# A nanobody against a helical patch of MazG

A phenylalanine stands out as the only aromatic residue in a largely helical patch rich in acidic side chains. It belongs to our target, the putative catalytic core domain of a MazG NTP pyrophosphohydrolase from Eubacteriales.

The target sequence: MDIKAYEDFLQIVDSIAGSEMSFRYEVERERGYQIVKSAINEAKELGGFGERRIALENLLDILSEVGLFLSIEQINIADRAFGIPKNMNEEILIDYYKKNLVKN

The starting nanobody: EVQLVESGGGLVQPGGSLRLSCAASGGTSSSNVMGWFRQAPGKEREFVAAIITSSGATAYADSVKGRFTISADNSKNTAYLQMNSLKPEDTAVYYCAKLIEEDSLDWGQGTLVTVSS

Backbone model:
Amino acid sequence: MDIKAYEDFLQIVDSIAGSEMSFRYEVERERGYQIVKSAINEAKELGGFGERRIALENLLDILSEVGLFLSIEQINIADRAFGIPKNMNEEILIDYYKKNLVKN
Amino acid sequence: EVQLVESGGGLVQPGGSLRLSCAASGGTSSSNVMGWFRQAPGKEREFVAAIITSSGATAYADSVKGRFTISADNSKNTAYLQMNSLKPEDTAVYYCAKLIEEDSLDWGQGTLVTVSS
Repeated sequence: MDIKAYEDFLQIVDSIAGSEMSFRYEVERERGYQIVKSAINEAKELGGFGERRIALENLLDILSEVGLFLSIEQINIADRAFGIPKNMNEEILIDYYKKNLVKN
Repeated sequence: EVQLVESGGGLVQPGGSLRLSCAASGGTSSSNVMGWFRQAPGKEREFVAAIITSSGATAYADSVKGRFTISADNSKNTAYLQMNSLKPEDTAVYYCAKLIEEDSLDWGQGTLVTVSS
């Protein structure tokens, strides 16, 4: 795992709070924001437990569930953070995001 | 600083179940993460499961997903690992761990789980 890319991705998602977030589904903006904030904090704690790869997977799962749009540059940072080779779950998550939840 | 008291290990047949417990006491810690690692003979210690006790959020190693369940009772400062559908490959010493600060863990003494017919 690329730890710098991992930290950069967490910082990026943390920084797009509030009006900068765009969601695919009809989720109340405040609820979506709270879910994303909670997900970032959980990822930081799991990463502190020594499992950054699992933390990133869980974070992306939550972000995809709420339908948070990211730029292609932002998702590429997460893709780079997993490194090579990715396991099947990581491949599926990254592919899903790139196909369905990229903002222009 | 934090003391972890583990229990629940033992010998079980394949397909059987065990429940591990880990009670945390002493010290002061702002962290809410507890979990288990395991170490089989001749192998490196590997992650099994973790729970963020404040939110109930969980994480599992792929090898145990669907078979193991981690939970917590915050009133007792205790985490539990319910292990179902046990396989010989699950044989290991299981160590409870608690996040103390950023990347620092406290460890229990370990409890042996043996899965053998």

Every structure and effect here comes from computation, and none from experiment. Numbering is sequential along each chain, with no antibody scheme applied. The starting design, which has no reliable predicted pose, is our first lead.

## CDR2 and the acidic surface

Can you tell me whether S54R+A57K improves predicted affinity? Yes, it does. A pose emerges in which the binder's Arg54 forms a salt bridge with target Glu45, while its Lys57 brushes target Glu42 and Asn58. Positive charge plausibly suits this acidic surface. The mutant becomes the current lead.

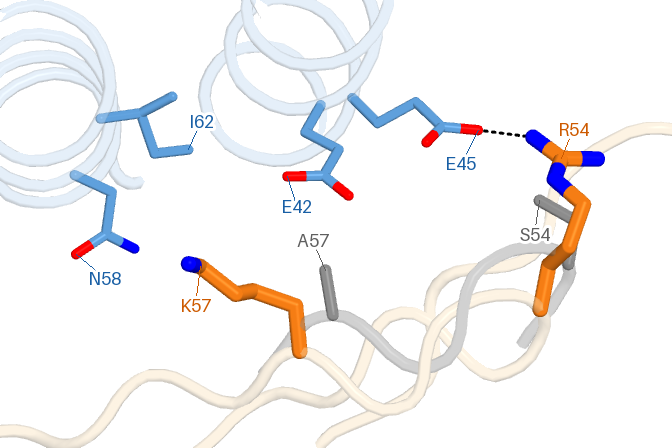
S54R and A57K near target Glu42, Glu45, Asn58 and Ile62, with old side chains gray, new ones orange and target residues blue. These views use one predicted model apiece and draw its polar contacts as dashes; the text goes by what most predictions agree on, which may be fewer bonds.

## Around target Leu46 and Phe49

Does M34I+I52L+L99S do anything to predicted binding? Yes, it weakens it greatly, leaving no credible pose. In the lead, Met34 grazes target Phe49, Ile52 rests on target Glu42 and Leu46, and Leu99 covers target Glu45, Gly48 and Phe49. Disturbing all three may undo the nonpolar packing.

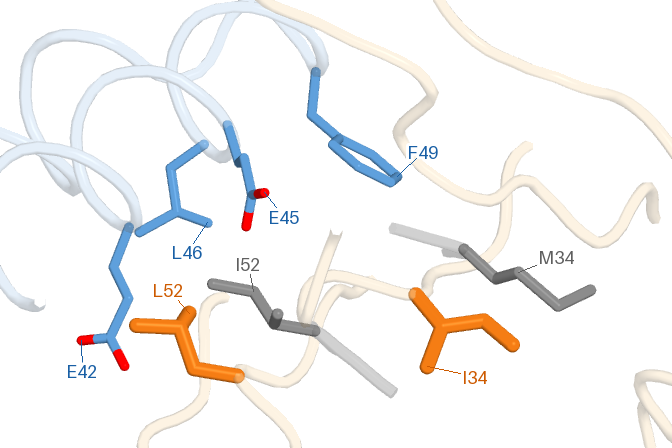
I52L and M34I near target Glu42, Glu45, Leu46 and Phe49.

Is A50M+I52T+L99M predicted to be a worse binder than the current lead? Yes, far worse, and again it has no dependable pose. The binder's Ala50 and Leu99 both lie against target Phe49, so two methionines might crowd the ring, though the threonine's part cannot be separated from theirs.

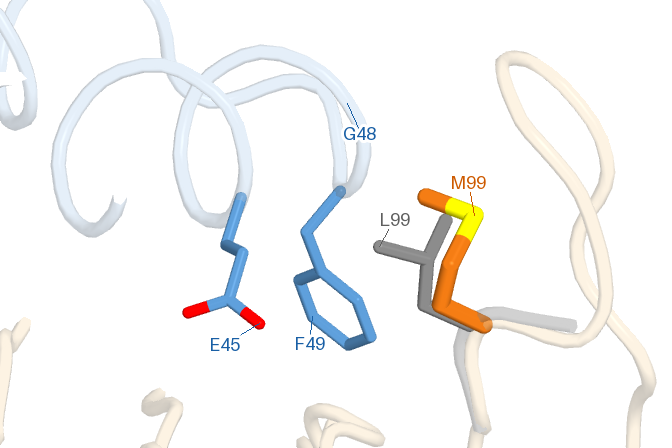
L99M, laid onto the lead's pose, near target Glu45, Gly48 and Phe49.

What is the computed verdict on I52T+L99G+D103E: tighter, looser or the same? Tighter, and this becomes the lead. Thr52 keeps isoleucine's contacts with target Glu42 and Leu46, while Gly99 gives up most of leucine's. The longer Glu103 retains the salt bridge to target Arg52 and adds packing on target Gly47 and Gly48.

The pose shifts, perhaps because glycine frees some room. The binder's Asn32 now packs on target Glu42 and hydrogen-bonds to Glu45, while its Phe47 leaves target Ile54.

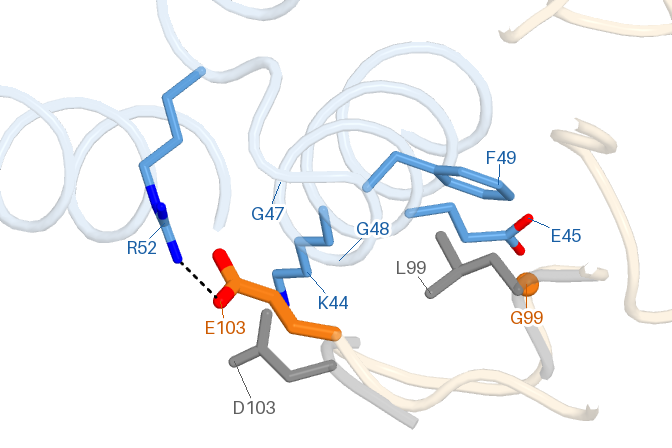
D103E and L99G near target Gly47, Gly48, Phe49 and Arg52, with the old binder laid onto the new pose.

Is predicted binding impaired by T52Y+K98W? Yes, severely, with no convincing pose. The binder's Thr52 already fits against target Glu42 and Leu46, and its Lys98 only skims target Phe49. There may be no space for two large rings.

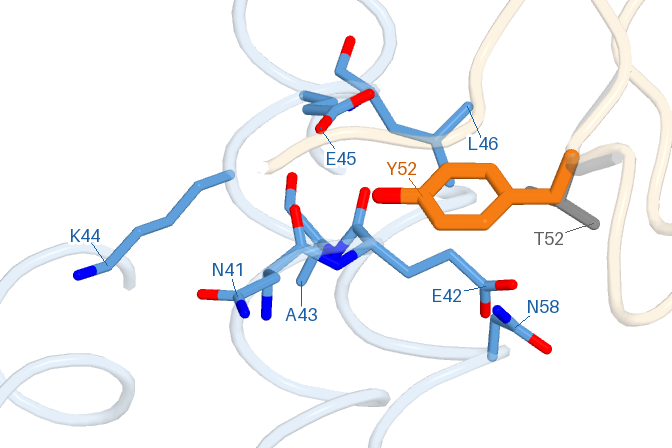
T52Y, laid onto the lead's pose, near target Glu42, Glu45 and Leu46.

Would you expect A50V+S55E to improve affinity? The prediction is yes, by a large margin, and we carry both substitutions forward. Where Ala50 touched only target Phe49, Val50 also reaches Leu46 and Glu51. Glu55, however, trades serine's hydrogen bond to target Glu42 for a like charge beside it, and the binder's Asn32 loses its hydrogen bonds and packing. Fuller nonpolar contact from valine is the easier explanation, but it is not tested alone.

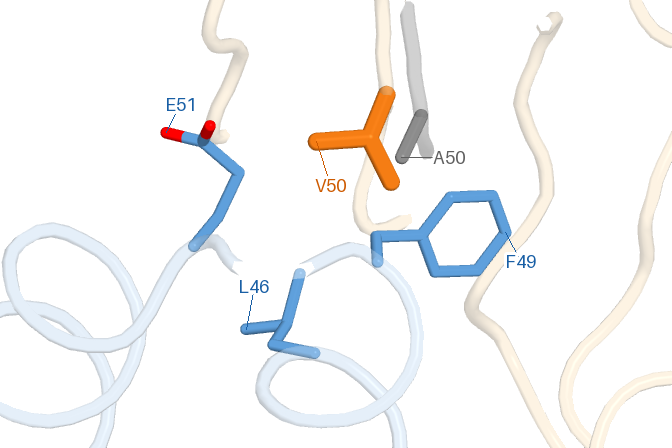
A50V near target Leu46, Phe49 and Glu51.

## CDR1 and the surroundings of target Glu45

Does S31R+G35T+K57T change modelled binding at all? Yes, it weakens it sharply, and no clear pose remains. In the current lead, Ser31 hydrogen-bonds to target Glu45 and Gly35 sits at the edge of target Phe49. Lys57 now packs on target Ile54 and Asn58 and forms salt bridges with Glu57 and Asp61. Threonine can supply neither that reach nor that charge, a likely part of the loss.

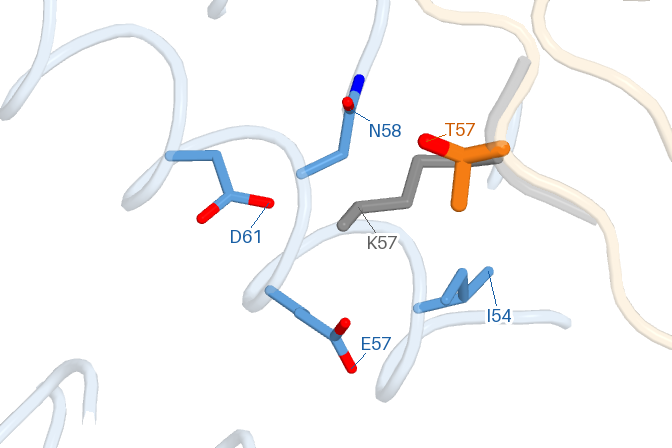
K57T, laid onto the lead's pose, near target Ile54, Glu57, Asn58 and Asp61.

Is S31G+E101S a poorer binder than the lead in the model? No, it binds about the same, and the lead stays. Gly31 gives up the hydrogen bond to target Glu45, and binder position 101 only grazes that residue either way. The binder's Asn32 gains packing on target Glu42. Serine's hydrogen bond therefore looks dispensable here.

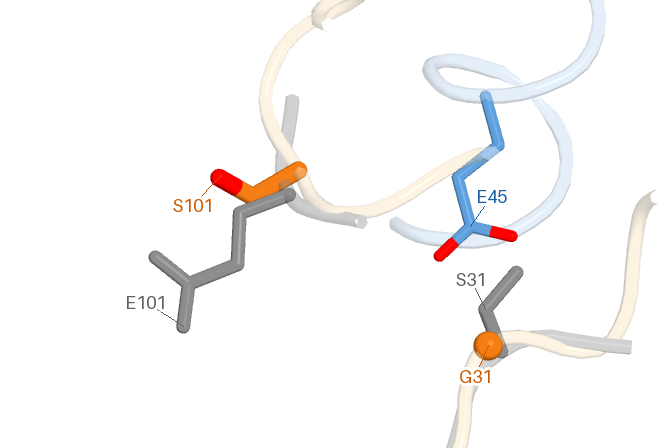
S31G and E101S near target Glu45.

Tighter, looser or unchanged: what is predicted for N32D+T58S? Much looser. The binder's Asn32 lightly touches target Glu42 and Glu45. Aspartate makes a backbone hydrogen bond to Glu45 but also brings a negative charge close to it, and repulsion may outweigh the bond. Ser58 also loses threonine's faint contact with target Ile54.

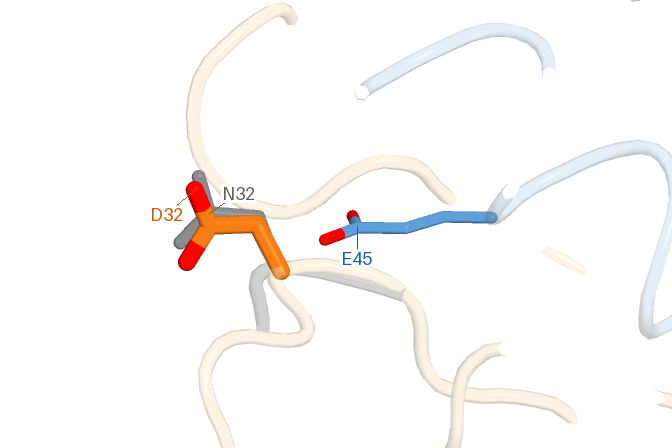
N32D near target Glu45, with the old binder laid onto the new pose.

## CDR3 and CDR1 beside target Gly48 and Phe49

Does S31R+L105Y impair computed binding? Yes, badly, and the model cannot settle on a pose. Arginine replaces the serine beside target Glu45, and the opposite charge does not save this mutant. The binder's Leu105 lies on target Gly48 and Phe49, where tyrosine may be too bulky or too polar.

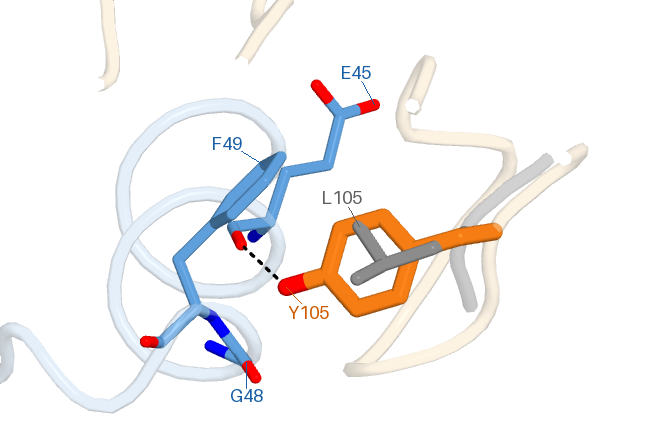
L105Y near target Glu45, Gly48 and Phe49.

Could I100M+L105F raise the predicted affinity? No, it drops steeply. Phe105 still packs on target Gly48 and Phe49, and Met100 brushes target Glu45 as isoleucine did. The losses lie elsewhere: binder Val50 leaves target Glu51, binder Thr52 leaves target Glu42, and binder Glu102 loses its salt bridge with target Lys44. A larger side chain can keep its own contacts while, perhaps, prying others apart.

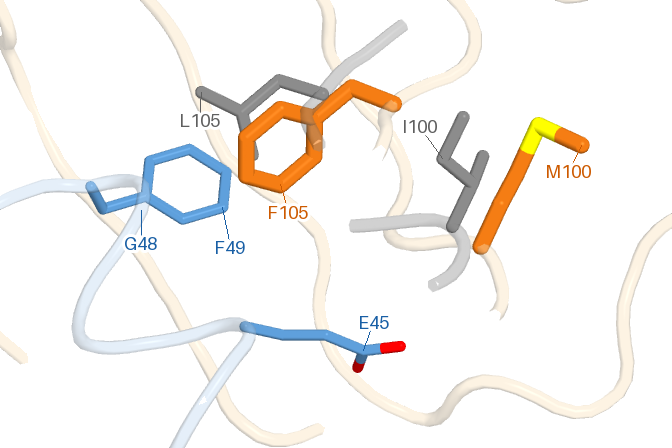
L105F and I100M near target Glu45, Gly48 and Phe49.

Has V33Y+L105H any effect on predicted binding? Yes, it weakens it drastically, with no trustworthy pose. The binder's Val33 nestles against target Glu45, Leu46 and Phe49, and Leu105 meets that same phenylalanine. Polar rings probably fit these places less well than the branched aliphatic side chains do.

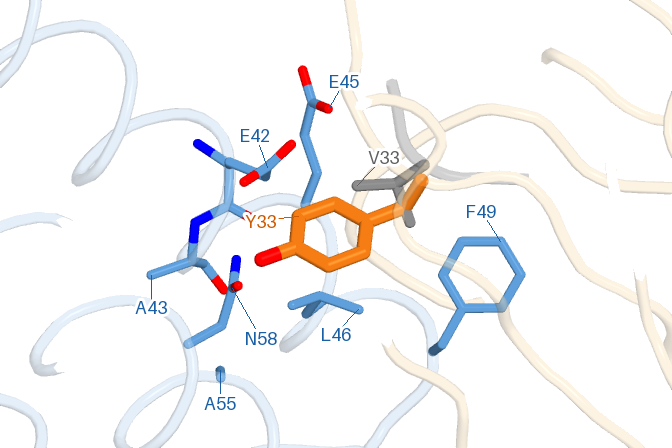
V33Y, laid onto the lead's pose, near target Glu45, Leu46 and Phe49.

## CDR2 between target Leu46 and Asp61

Is the binder expected to be worse after S31I+V50A+T52I? Yes, much worse. Ile31 has no stable target contact, and Ala50 keeps only Phe49 of valine's three target partners. Ile52 holds target Leu46 but exchanges Glu42 for Asn58. The pose moves, costing Lys57 its packing on target Ile54 and Glu102 its bridge to target Lys44. Ala50 and Ile52 both served in an earlier lead, so their value seems to depend on their company.

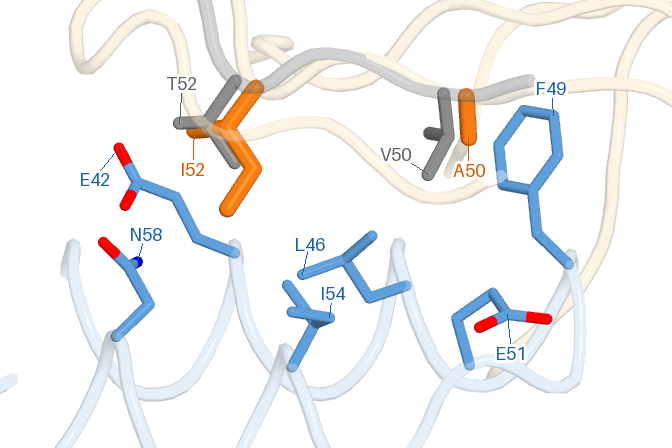
T52I and V50A near target Glu42, Leu46, Phe49, Glu51 and Asn58.

What verdict does the model give on V50A+K57Y? Far looser. Ala50 again loses target Leu46 and Glu51. Tyr57 packs on target Asn58 and Asp61 and hydrogen-bonds to the latter, but lysine's salt bridges and its contact with target Ile54 are gone. New backbone hydrogen bonds from binder Asn32 and Val33 to target Glu45 evidently do not compensate.

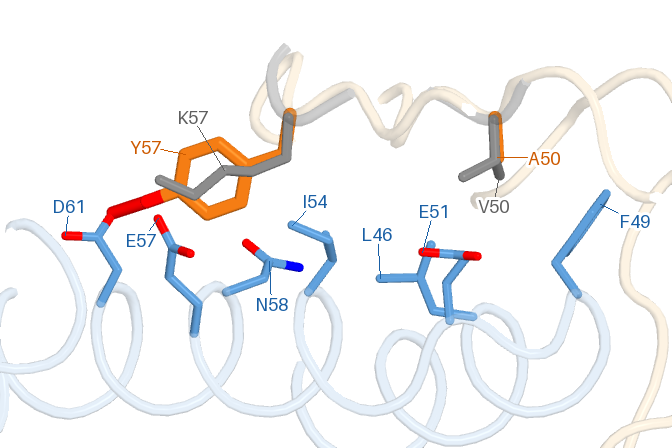
K57Y and V50A near target Leu46, Phe49, Glu57 and Asp61.

## The loops around target Lys44 to Arg52

Is modelled binding harmed by T52N+G99Y? Yes, heavily, and no firm pose is found. Asparagine lacks the methyl group that threonine can offer target Leu46. Tyrosine adds a large ring where the binder's Gly99 lies just off target Glu45 and Phe49. Either could upset the fit.

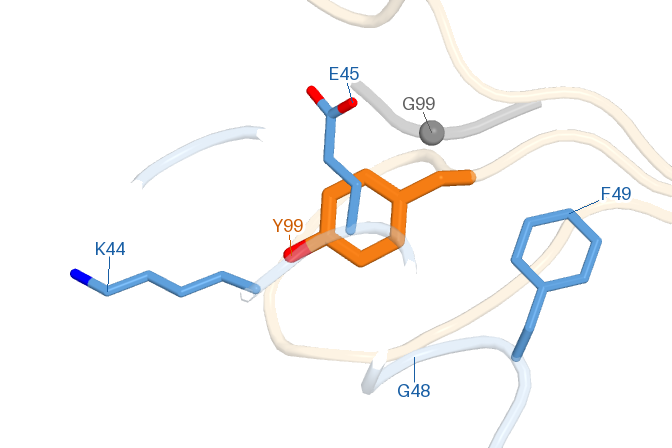
G99Y near target Lys44, Glu45, Gly48 and Phe49.

Can you say whether E55S+E103D improves computed affinity? No, it drops, though less steeply. Ser55 removes the like charge beside target Glu42 and hydrogen-bonds to target Asn58, which sounds helpful. But the lead's Glu103 packs on target Lys44, Gly47 and Gly48 and pairs with Arg52, whereas the shorter Asp103 only skims the first three and loses the salt bridge. Reach probably matters in this pose.

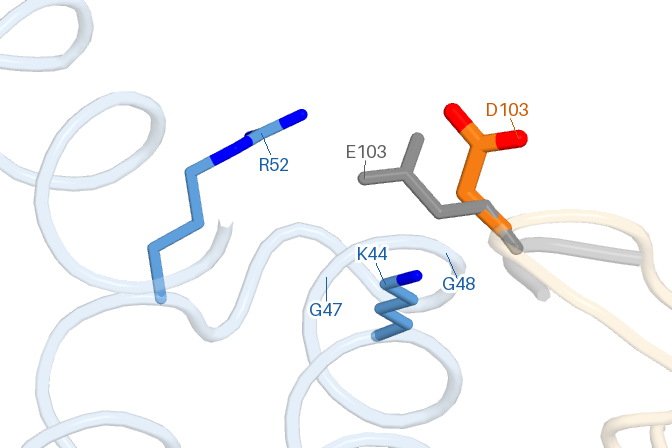
E103D near target Lys44, Gly47, Gly48 and Arg52.

Does V33Y+G99N alter predicted binding? Yes, it weakens it greatly, leaving the pose unresolved. The binder's Val33 and Gly99 both face target Glu45 and Phe49, so enlarging them together may overfill a shared space.

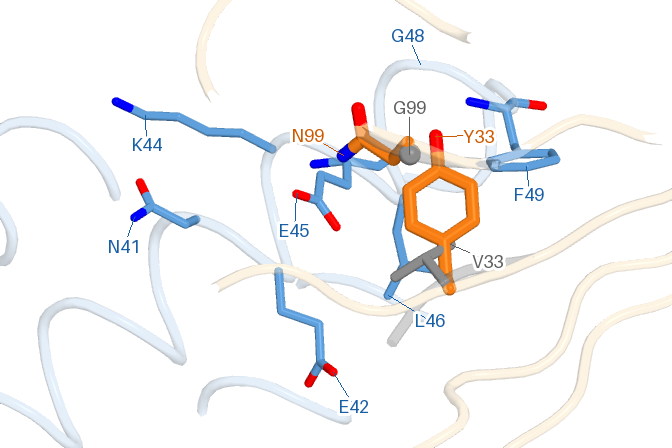
V33Y and G99N, laid onto the lead's pose, near target Glu45, Leu46 and Phe49.

Is N32A+V33N+G99N modelled as a worse binder than the current lead? Yes, far worse, and it cannot be placed with confidence. Ala32 removes a side chain that only lightly meets target Glu42 and Glu45. The two asparagines put polar amides where valine and glycine border target Phe49, probably a poor match for its ring.

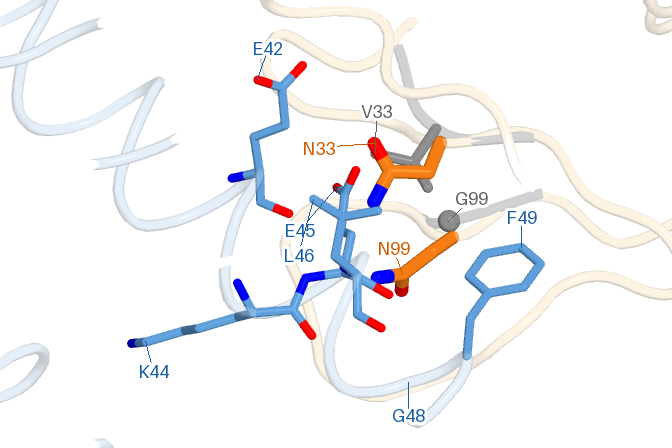
V33N and G99N, laid onto the lead's pose, near target Glu45, Leu46 and Phe49.

How would you call V33N+E103Y: tighter, looser or the same? Much looser, by prediction. Asn33 packs on target Glu42 and Leu46 and hydrogen-bonds to Glu45, but loses valine's hold on Phe49. Tyr103 lies against target Lys44 and Gly47 yet cannot form the salt bridge to Arg52. Elsewhere, binder Thr52 leaves target Glu42, binder Glu55 swaps that acidic neighbour for target Glu65, and binder Lys57 gains packing on target Asp61. The new contacts seem a poor exchange for the old.

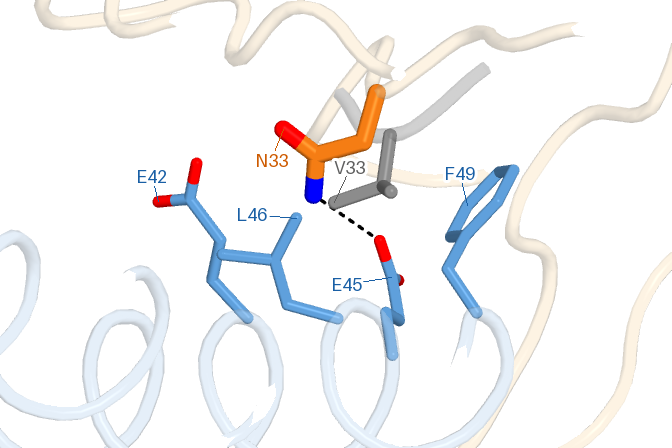
V33N near target Glu42, Glu45, Leu46 and Phe49.

## What this target wants

The best design carries A50V+I52T+S54R+S55E+A57K+L99G+D103E. It is predicted to bind far better than the start, with moderate confidence in its interface.

Its sequence: EVQLVESGGGLVQPGGSLRLSCAASGGTSSSNVMGWFRQAPGKEREFVAVITTREGKTAYADSVKGRFTISADNSKNTAYLQMNSLKPEDTAVYYCAKGIEEESLDWGQGTLVTVSS

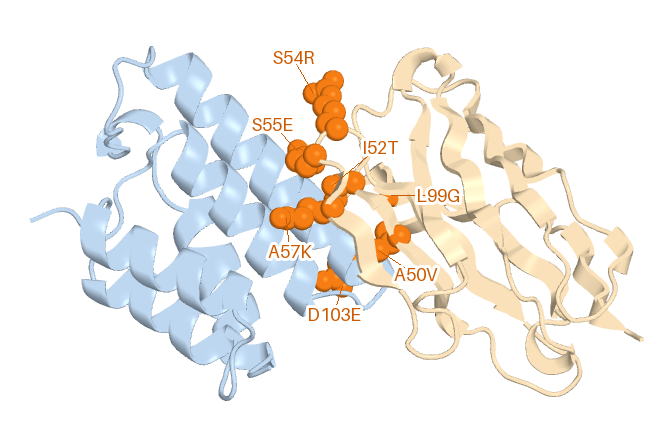
The final complex, with the target pale blue, the binder pale orange and side chains that differ from the start as orange spheres.

The predictions favor a close nonpolar enclosure for target Phe49, built from the binder's Val33, Val50, Ala97 and Leu105 and its framework Phe37 and Phe47. Both valines and Thr52 also cover target Leu46, and Gly99 appears to leave useful room in this pose.

Around that core, they favor long side chains of complementary charge: binder Lys57 for target Glu57 and Asp61, binder Glu102 for target Lys44, and binder Glu103 for target Arg52. The case for binder Arg54 and Glu55 is less clear, since the first no longer shows its early salt bridge and the second sits near a like charge. Binder positions 31 and 101 tolerate glycine and serine, respectively.

The predictions argue against new rings at binder positions 33, 52, 99 and 105, asparagine at 33, 52 or 99, an acid at 32, and giving up Val50 or Lys57. Because every mutant combines substitutions, these preferences remain inferences from groups of changes.